The target is a DUF669 domain-containing protein from Pseudomonas, and the sequence here may be just one domain of it.

Target sequence: MPHLIYQSQFSSFTMEGFYTYSLKVKNVGLGPAVIKGYSINFEGEKQPNGHSIFETWVTFVNAQLKTKGTAHCVAGFLYADHAIEKGEEKVLLEVHFPKNALKFMEARSLVKSAVELIDTKIDYECYYGNKFTAAKRPNDMTTTPVPSNIQP

The site spans strands bearing the target's Phe18, His72 to Gly76, His82, Glu94 and His96, loops bearing Met15, Glu16, Asn49 and Phe77 to Ala80, and a helical stretch around His51 and Glu55. The binder is a 76-residue minibinder that meets it with two helices.

Starting design: MMSKEEKAIEKLRKIEKKIEELIKDLSSIKSYVFDSDLSNKEKDEIHNDANKLLSDLIPYIGKTMNIIEKIKEAMQ

All structures and outcomes here are computed rather than measured, with each change in binding reflecting how a structure prediction model rates that variant's interface. Every swap is in the binder, and each trial is built on and compared with the working design, the best so far.

What happens with Ser55Ala and Ile58Pro, both in the second helix? The variant is far less likely to bind, by the model, which cannot place it reliably. Binder Ser55 only grazes the target, but Ile58 nestles against the target's Met15, Phe18, His72 and His96. Proline probably sacrifices that fit and disturbs the helix, though the swaps are not tested apart.

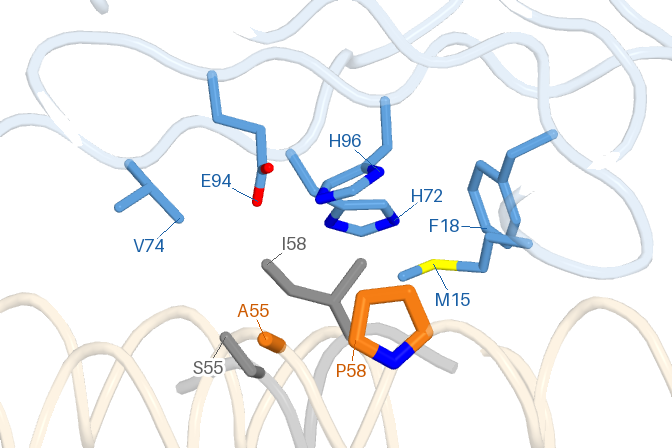
Ile58Pro and Ser55Ala near the target's Met15, Phe18, His72 and Glu94, with old side chains gray, new ones orange and target residues blue. Throughout, dashed lines are the polar contacts of just the one model drawn; the discussion ignores those that don't recur across predictions.

How do Ile61Tyr and Asn66Arg fare, further along that helix? They come out behind in the prediction. Tyrosine rests against the target's Phe18 and His72 as isoleucine does, and arginine turns a hydrogen bond with target Glu16 into a salt bridge. These contacts look sound and do not explain the decline.

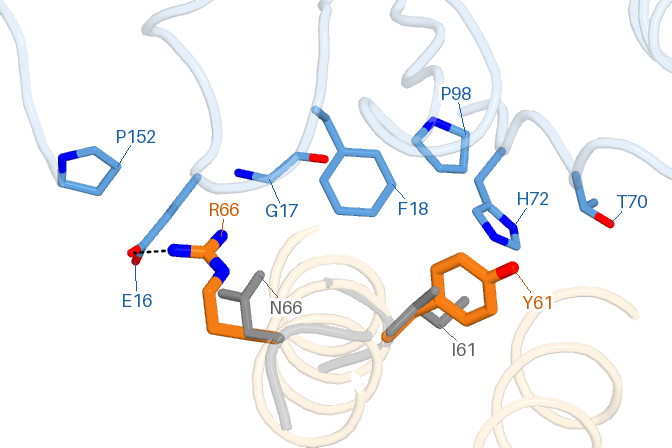
Ile61Tyr and Asn66Arg beside the target's Glu16, Phe18 and His72.

What about Glu20Leu in the first helix with Asp44Glu in the second? The prediction puts this pair far behind, with no dependable placement. In the working design, Glu20 leans on the target's His72 and Asp44 on its Tyr79 and His82. One swap removes a charge and the other extends its reach, and either could be responsible.

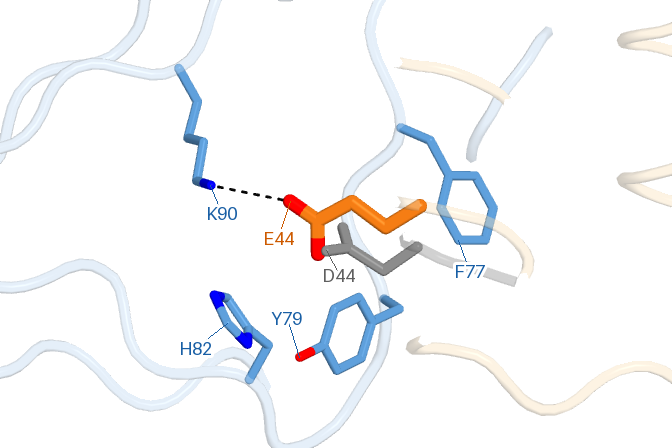
Asp44Glu with the target's Phe77, Tyr79, His82 and Lys90.

Where do Asn51Thr and Ile61Ala, both in the second helix, leave the design? By the model, it is much less likely to bind. Binder Asn51 lies against the target's Val74 and hydrogen-bonds to the backbone of Ala75, whereas threonine merely skims Val74. Alanine at 61 loses target Phe18 and hardly reaches His72. Binder His47 also loses its bond to Ala75, so the replacements appear to loosen a long stretch of the helix.

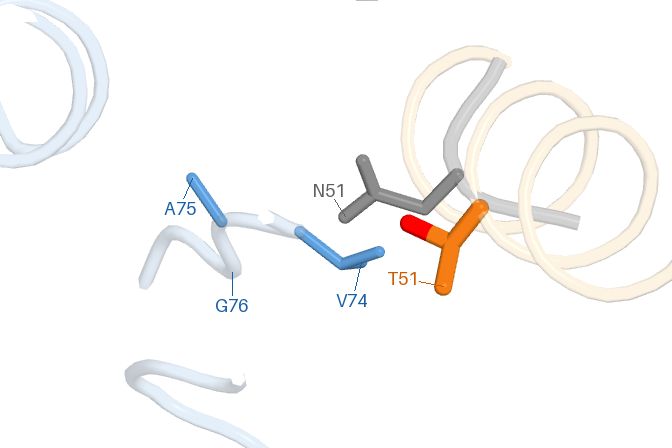
Asn51Thr next to the target's Val74, Ala75 and Gly76.

How does the model judge Glu20Arg with Ser55Asp, one in each helix? It finds the variant less likely to bind. Arginine makes only glancing contact with the target's His72, and the new aspartate sits close to target Glu94. Repulsion between those negative charges is a plausible contributor.

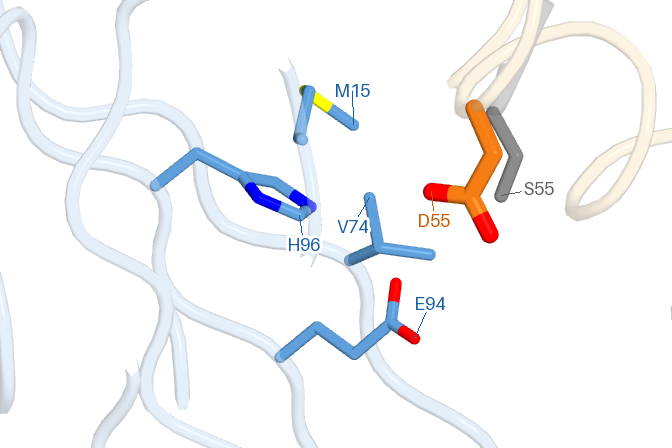
Ser55Asp near the target's Met15, Val74, Glu94 and His96.

What follows from Lys30Arg and Phe34Arg in the first helix? The design falls far behind in the prediction, and its position becomes uncertain. Lys30 normally hydrogen-bonds to the backbone of target Ala75, while Phe34 lies against the target's Asn49, Gly50, Phe77 and Tyr79. A flexible, charged side chain is probably a poor substitute for a ring among those aromatics, although the swap at 30 may also matter.

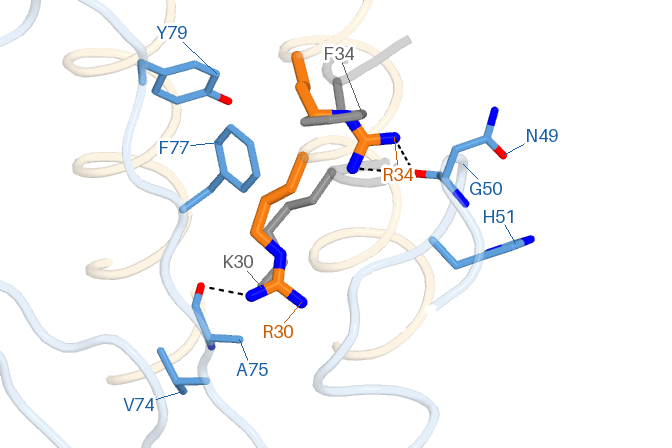
Phe34Arg and Lys30Arg among the target's Asn49, Ala75, Phe77 and Tyr79.

What do Lys41Leu and Ile58Tyr do in the second helix? They make the design far less likely to bind, by the model, which settles on no trustworthy arrangement. Lys41 ordinarily rests against the target's His82. Tyrosine may be too bulky for the space Ile58 fills between the target's Met15, Phe18, His72 and His96.

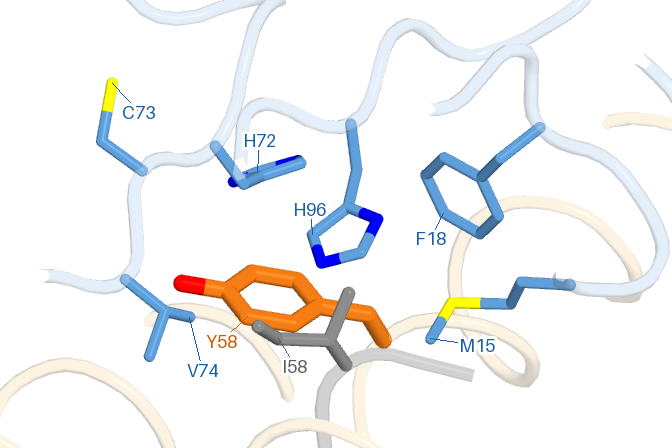
Ile58Tyr amid the target's Met15, Phe18, His72 and His96.

How does Asp44Tyr with Ile58Thr turn out? This variant comes out far behind in the prediction and cannot be positioned with confidence. A large ring replaces the aspartate beside the target's Tyr79 and His82. Threonine keeps isoleucine's branching but is smaller and more polar, which may suit the greasy target residues Met15 and Phe18 poorly.

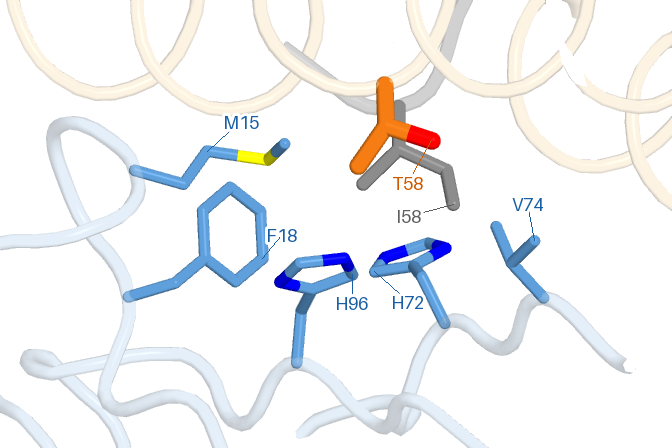
Ile58Thr facing the target's Met15, Phe18, His72 and His96.

And if Ile58Tyr is paired with Ser31Asp in the first helix? The design is much less likely to bind, by the model, and again lacks a reliable placement. Ser31 only brushes the target's His51 and Glu55, and aspartate there could repel that glutamate. Still, a similar result with different partners casts suspicion on tyrosine in place of the well-enclosed Ile58.

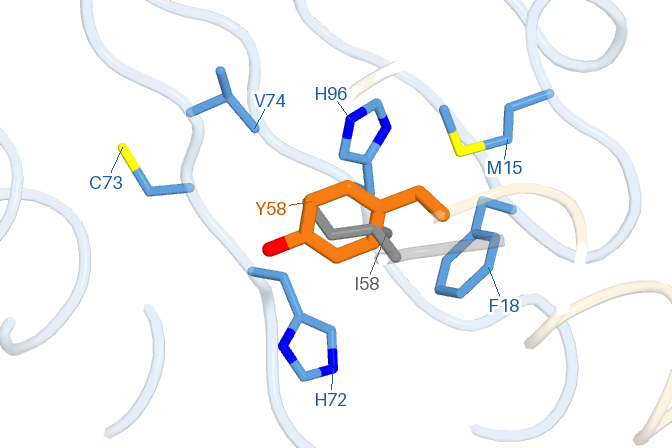
Ile58Tyr with the target's Met15, Phe18, His72, Val74 and His96.

What comes of Lys30Ile and His47Ile, one in each helix? The prediction leaves them far behind. Lys30 bonds to the backbone of target Ala75, and His47 to that of Ala75 and Phe77. Isoleucine side chains cannot make such bonds: the one at 30 just grazes target His51, and the one at 47 keeps only a contact with Phe77. Binder Phe34 and Lys43 also slip off target Tyr79. This exposed backbone seems to need polar partners.

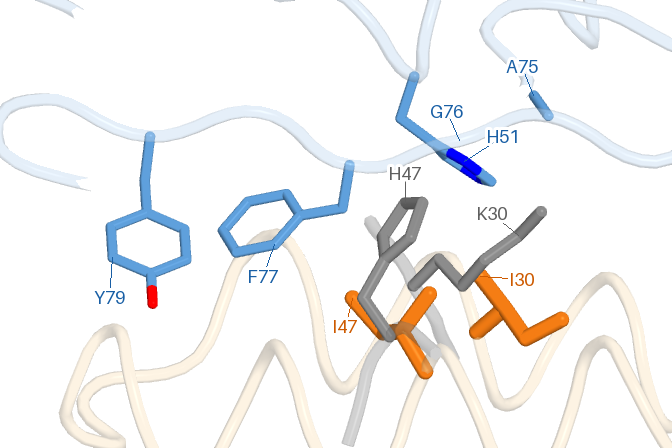
His47Ile and Lys30Ile near the target's His51, Ala75, Phe77 and Tyr79.

How do Phe34Ala in the first helix and Asn66Lys in the second compare? By the model, the variant is less likely to bind. Alanine gives up the ring's contacts with the target's Asn49, Gly50 and Phe77 and scarcely reaches Tyr79. Lysine forms a salt bridge with target Glu16, which apparently does not make up for the missing ring.

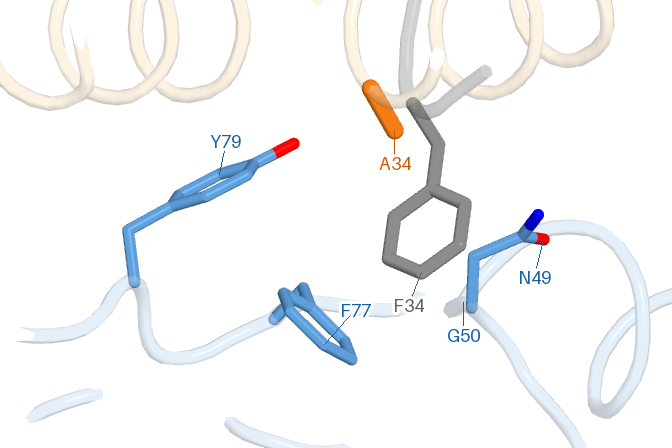
Phe34Ala opposite the target's Asn49, Gly50, Phe77 and Tyr79.

What is the effect of Phe34Tyr with Asp44Asn? The pair comes out about level in the prediction and is not carried forward. Tyrosine keeps the ring against the target's Asn49, Phe77 and Tyr79. Asparagine stays on target His82 but leaves Tyr79, and binder Asn66 loses its bond to target Glu16. Set beside the arginine and alanine variants, this suggests that an aromatic ring is what counts at 34.

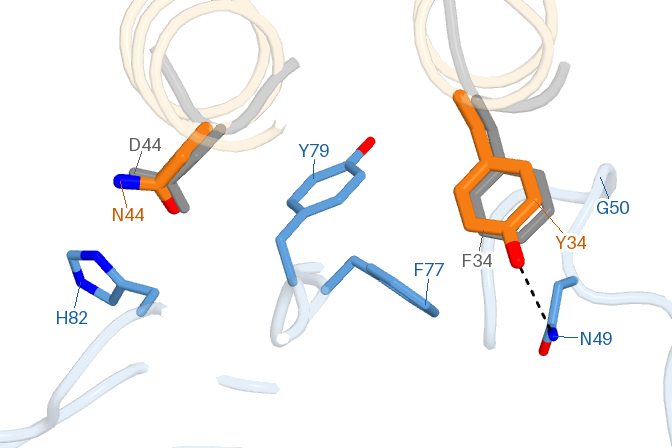
Phe34Tyr and Asp44Asn around the target's Asn49, Phe77, Tyr79 and His82.

What happens with His47Asn and Asn51Lys, a helical turn apart? The model rates the design far less likely to bind and offers no firm placement. Both original binder residues hydrogen-bond to the target's backbone, at Ala75 and, for His47, also Phe77. Since both replacements are polar, polarity alone seems insufficient, and length and geometry probably matter too.

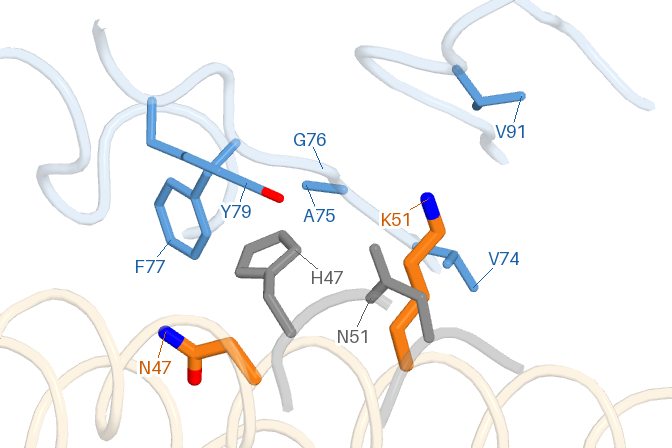
His47Asn and Asn51Lys along the target's Val74, Ala75, Gly76 and Phe77.

How do Asn40Ile and Met65Thr fare, toward opposite ends of the second helix? They come out behind in the prediction. Isoleucine still touches the target's Tyr79 but loses asparagine's bond to the backbone of Ala80. The shorter threonine no longer reaches target Pro98, and binder Asn66 lets go of target Glu16. Losses at either end could account for the result.

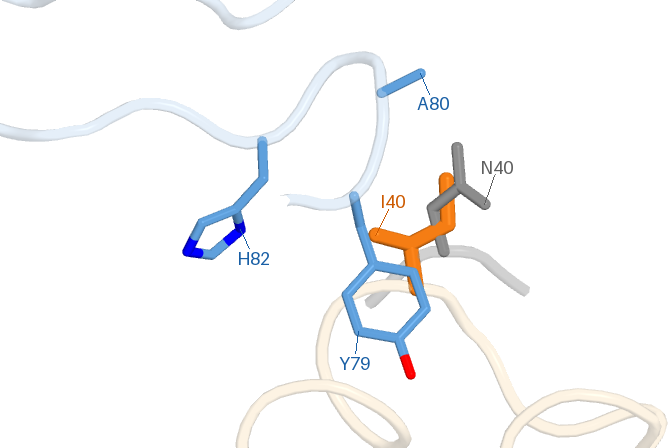
Asn40Ile beside the target's Tyr79, Ala80 and His82.

What about Lys43Phe with Ile58Leu in the same helix? The variant is far less likely to bind, by the model, and its placement is unreliable. Lys43 normally lies along the target's Tyr79, where a rigid ring may not fit. Leucine matches isoleucine in size but branches differently, so the target's hollow around Met15 and Phe18 may be selective for shape, though this pair cannot establish that.

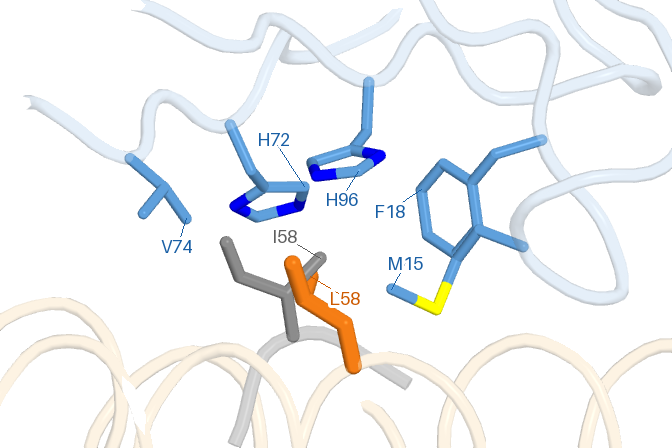
Ile58Leu among the target's Met15, Phe18, His72 and His96.

Where do Asp44Gln and Ser55Arg, both in the second helix, leave the design? It comes out ahead in the prediction, and both swaps enter the working design. Glutamine keeps aspartate's contacts with the target's Tyr79 and His82 and adds hydrogen bonds to the backbone of Phe77 and Tyr79. It probably benefits from having both reach, which asparagine lacks, and a donor group, which glutamate lacks. Arginine replaces serine's faint contacts with a salt bridge to target Glu94, the residue that aspartate seemed to repel. Either swap or both may supply the gain.

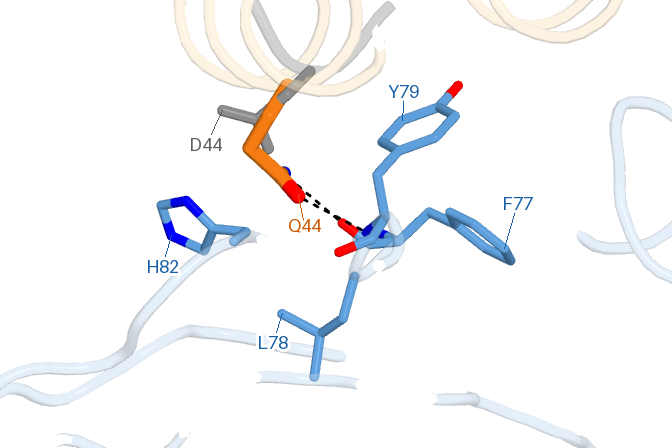
Asp44Gln with the target's Phe77, Leu78, Tyr79 and His82.

What do Ser31Lys and His47Glu do on that background? The design is more likely to bind, by the model, and both swaps are carried forward. Where serine only skimmed the surface, Lys31 forms a salt bridge with target Glu55 and bonds through its backbone to target Asn49. Glu47 gives up histidine's contacts with the target's Phe54 and Tyr79 but keeps a bond to the Phe77 backbone and gains one to target His51. Binder Lys30 and Phe34 also settle against that histidine. The pair seems to draw this part of the target into the interface, though their shares cannot be separated.

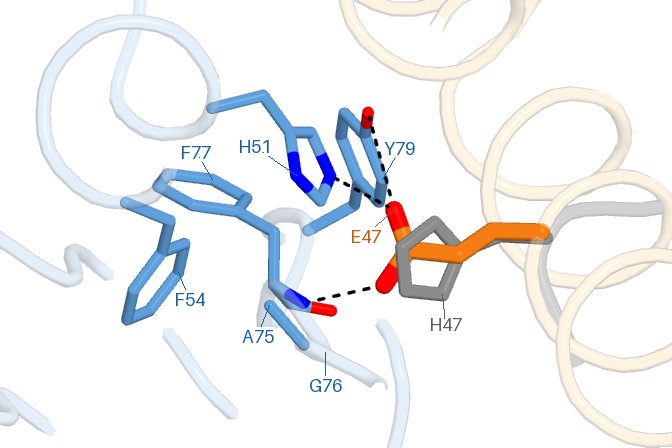
His47Glu near the target's His51, Phe54, Gly76, Phe77 and Tyr79.

How do Ile23Leu and Ser27Asn turn out in the first helix? The prediction puts them behind. Leucine sits more fully against the target's His72 than isoleucine does, and asparagine, like serine, hardly meets target Cys73. The contacts offer no clear reason for the drop.

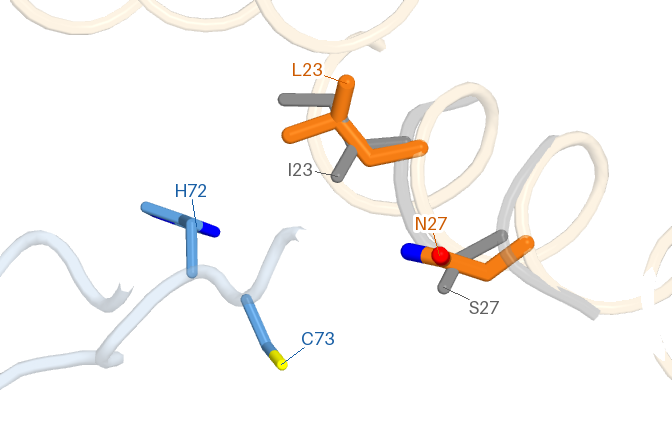
Ser27Asn and Ile23Leu next to the target's His72 and Cys73.

The best design overall carries Ser31Lys, Asp44Gln, His47Glu and Ser55Arg. It is far more likely to bind than the starting design, by the model, and its interface is predicted with confidence.

Final design: MMSKEEKAIEKLRKIEKKIEELIKDLSSIKKYVFDSDLSNKEKQEIENDANKLLRDLIPYIGKTMNIIEKIKEAMQ

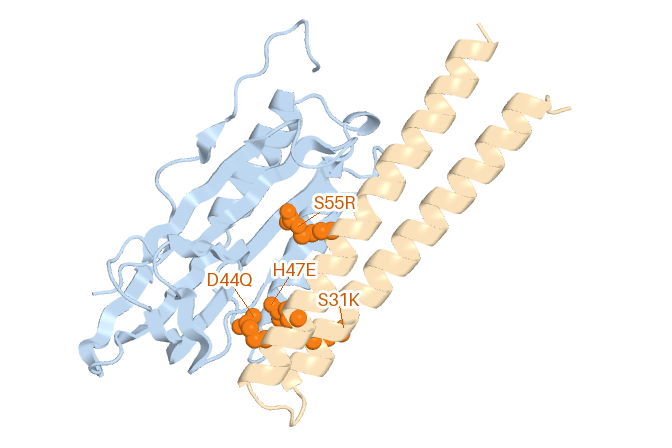
The whole final complex, with the target pale blue, the binder pale orange and side chains that differ from the start shown as orange spheres.

Because the swaps come in pairs, the lessons for single positions are inferences. The predictions favor a nonpolar anchor at each end of the interface: binder Ile58, supported by Ile61, against the target's Phe18 and His72, and an aromatic ring at binder position 34 against the target's Phe77 and Tyr79. They also favor polar side chains that reach the target's backbone from Ala75 to Ala80, namely Lys30, Asn40, Gln44, Glu47 and Asn51. Positive charges are favored at binder 31 and 55, opposite the target's Glu55 and Glu94 respectively.

The predictions argue against replacing Ile58, shrinking the side chains at 34 or 61, trading backbone-bonding residues for nonpolar ones, and putting an acid near target Glu94. Nor does every salt bridge come with a gain, as both variants that form one from binder 66 to target Glu16 come out behind. What this target appears to want is well-fitted anchors, with hydrogen bonds and opposite charges placed between and beside them.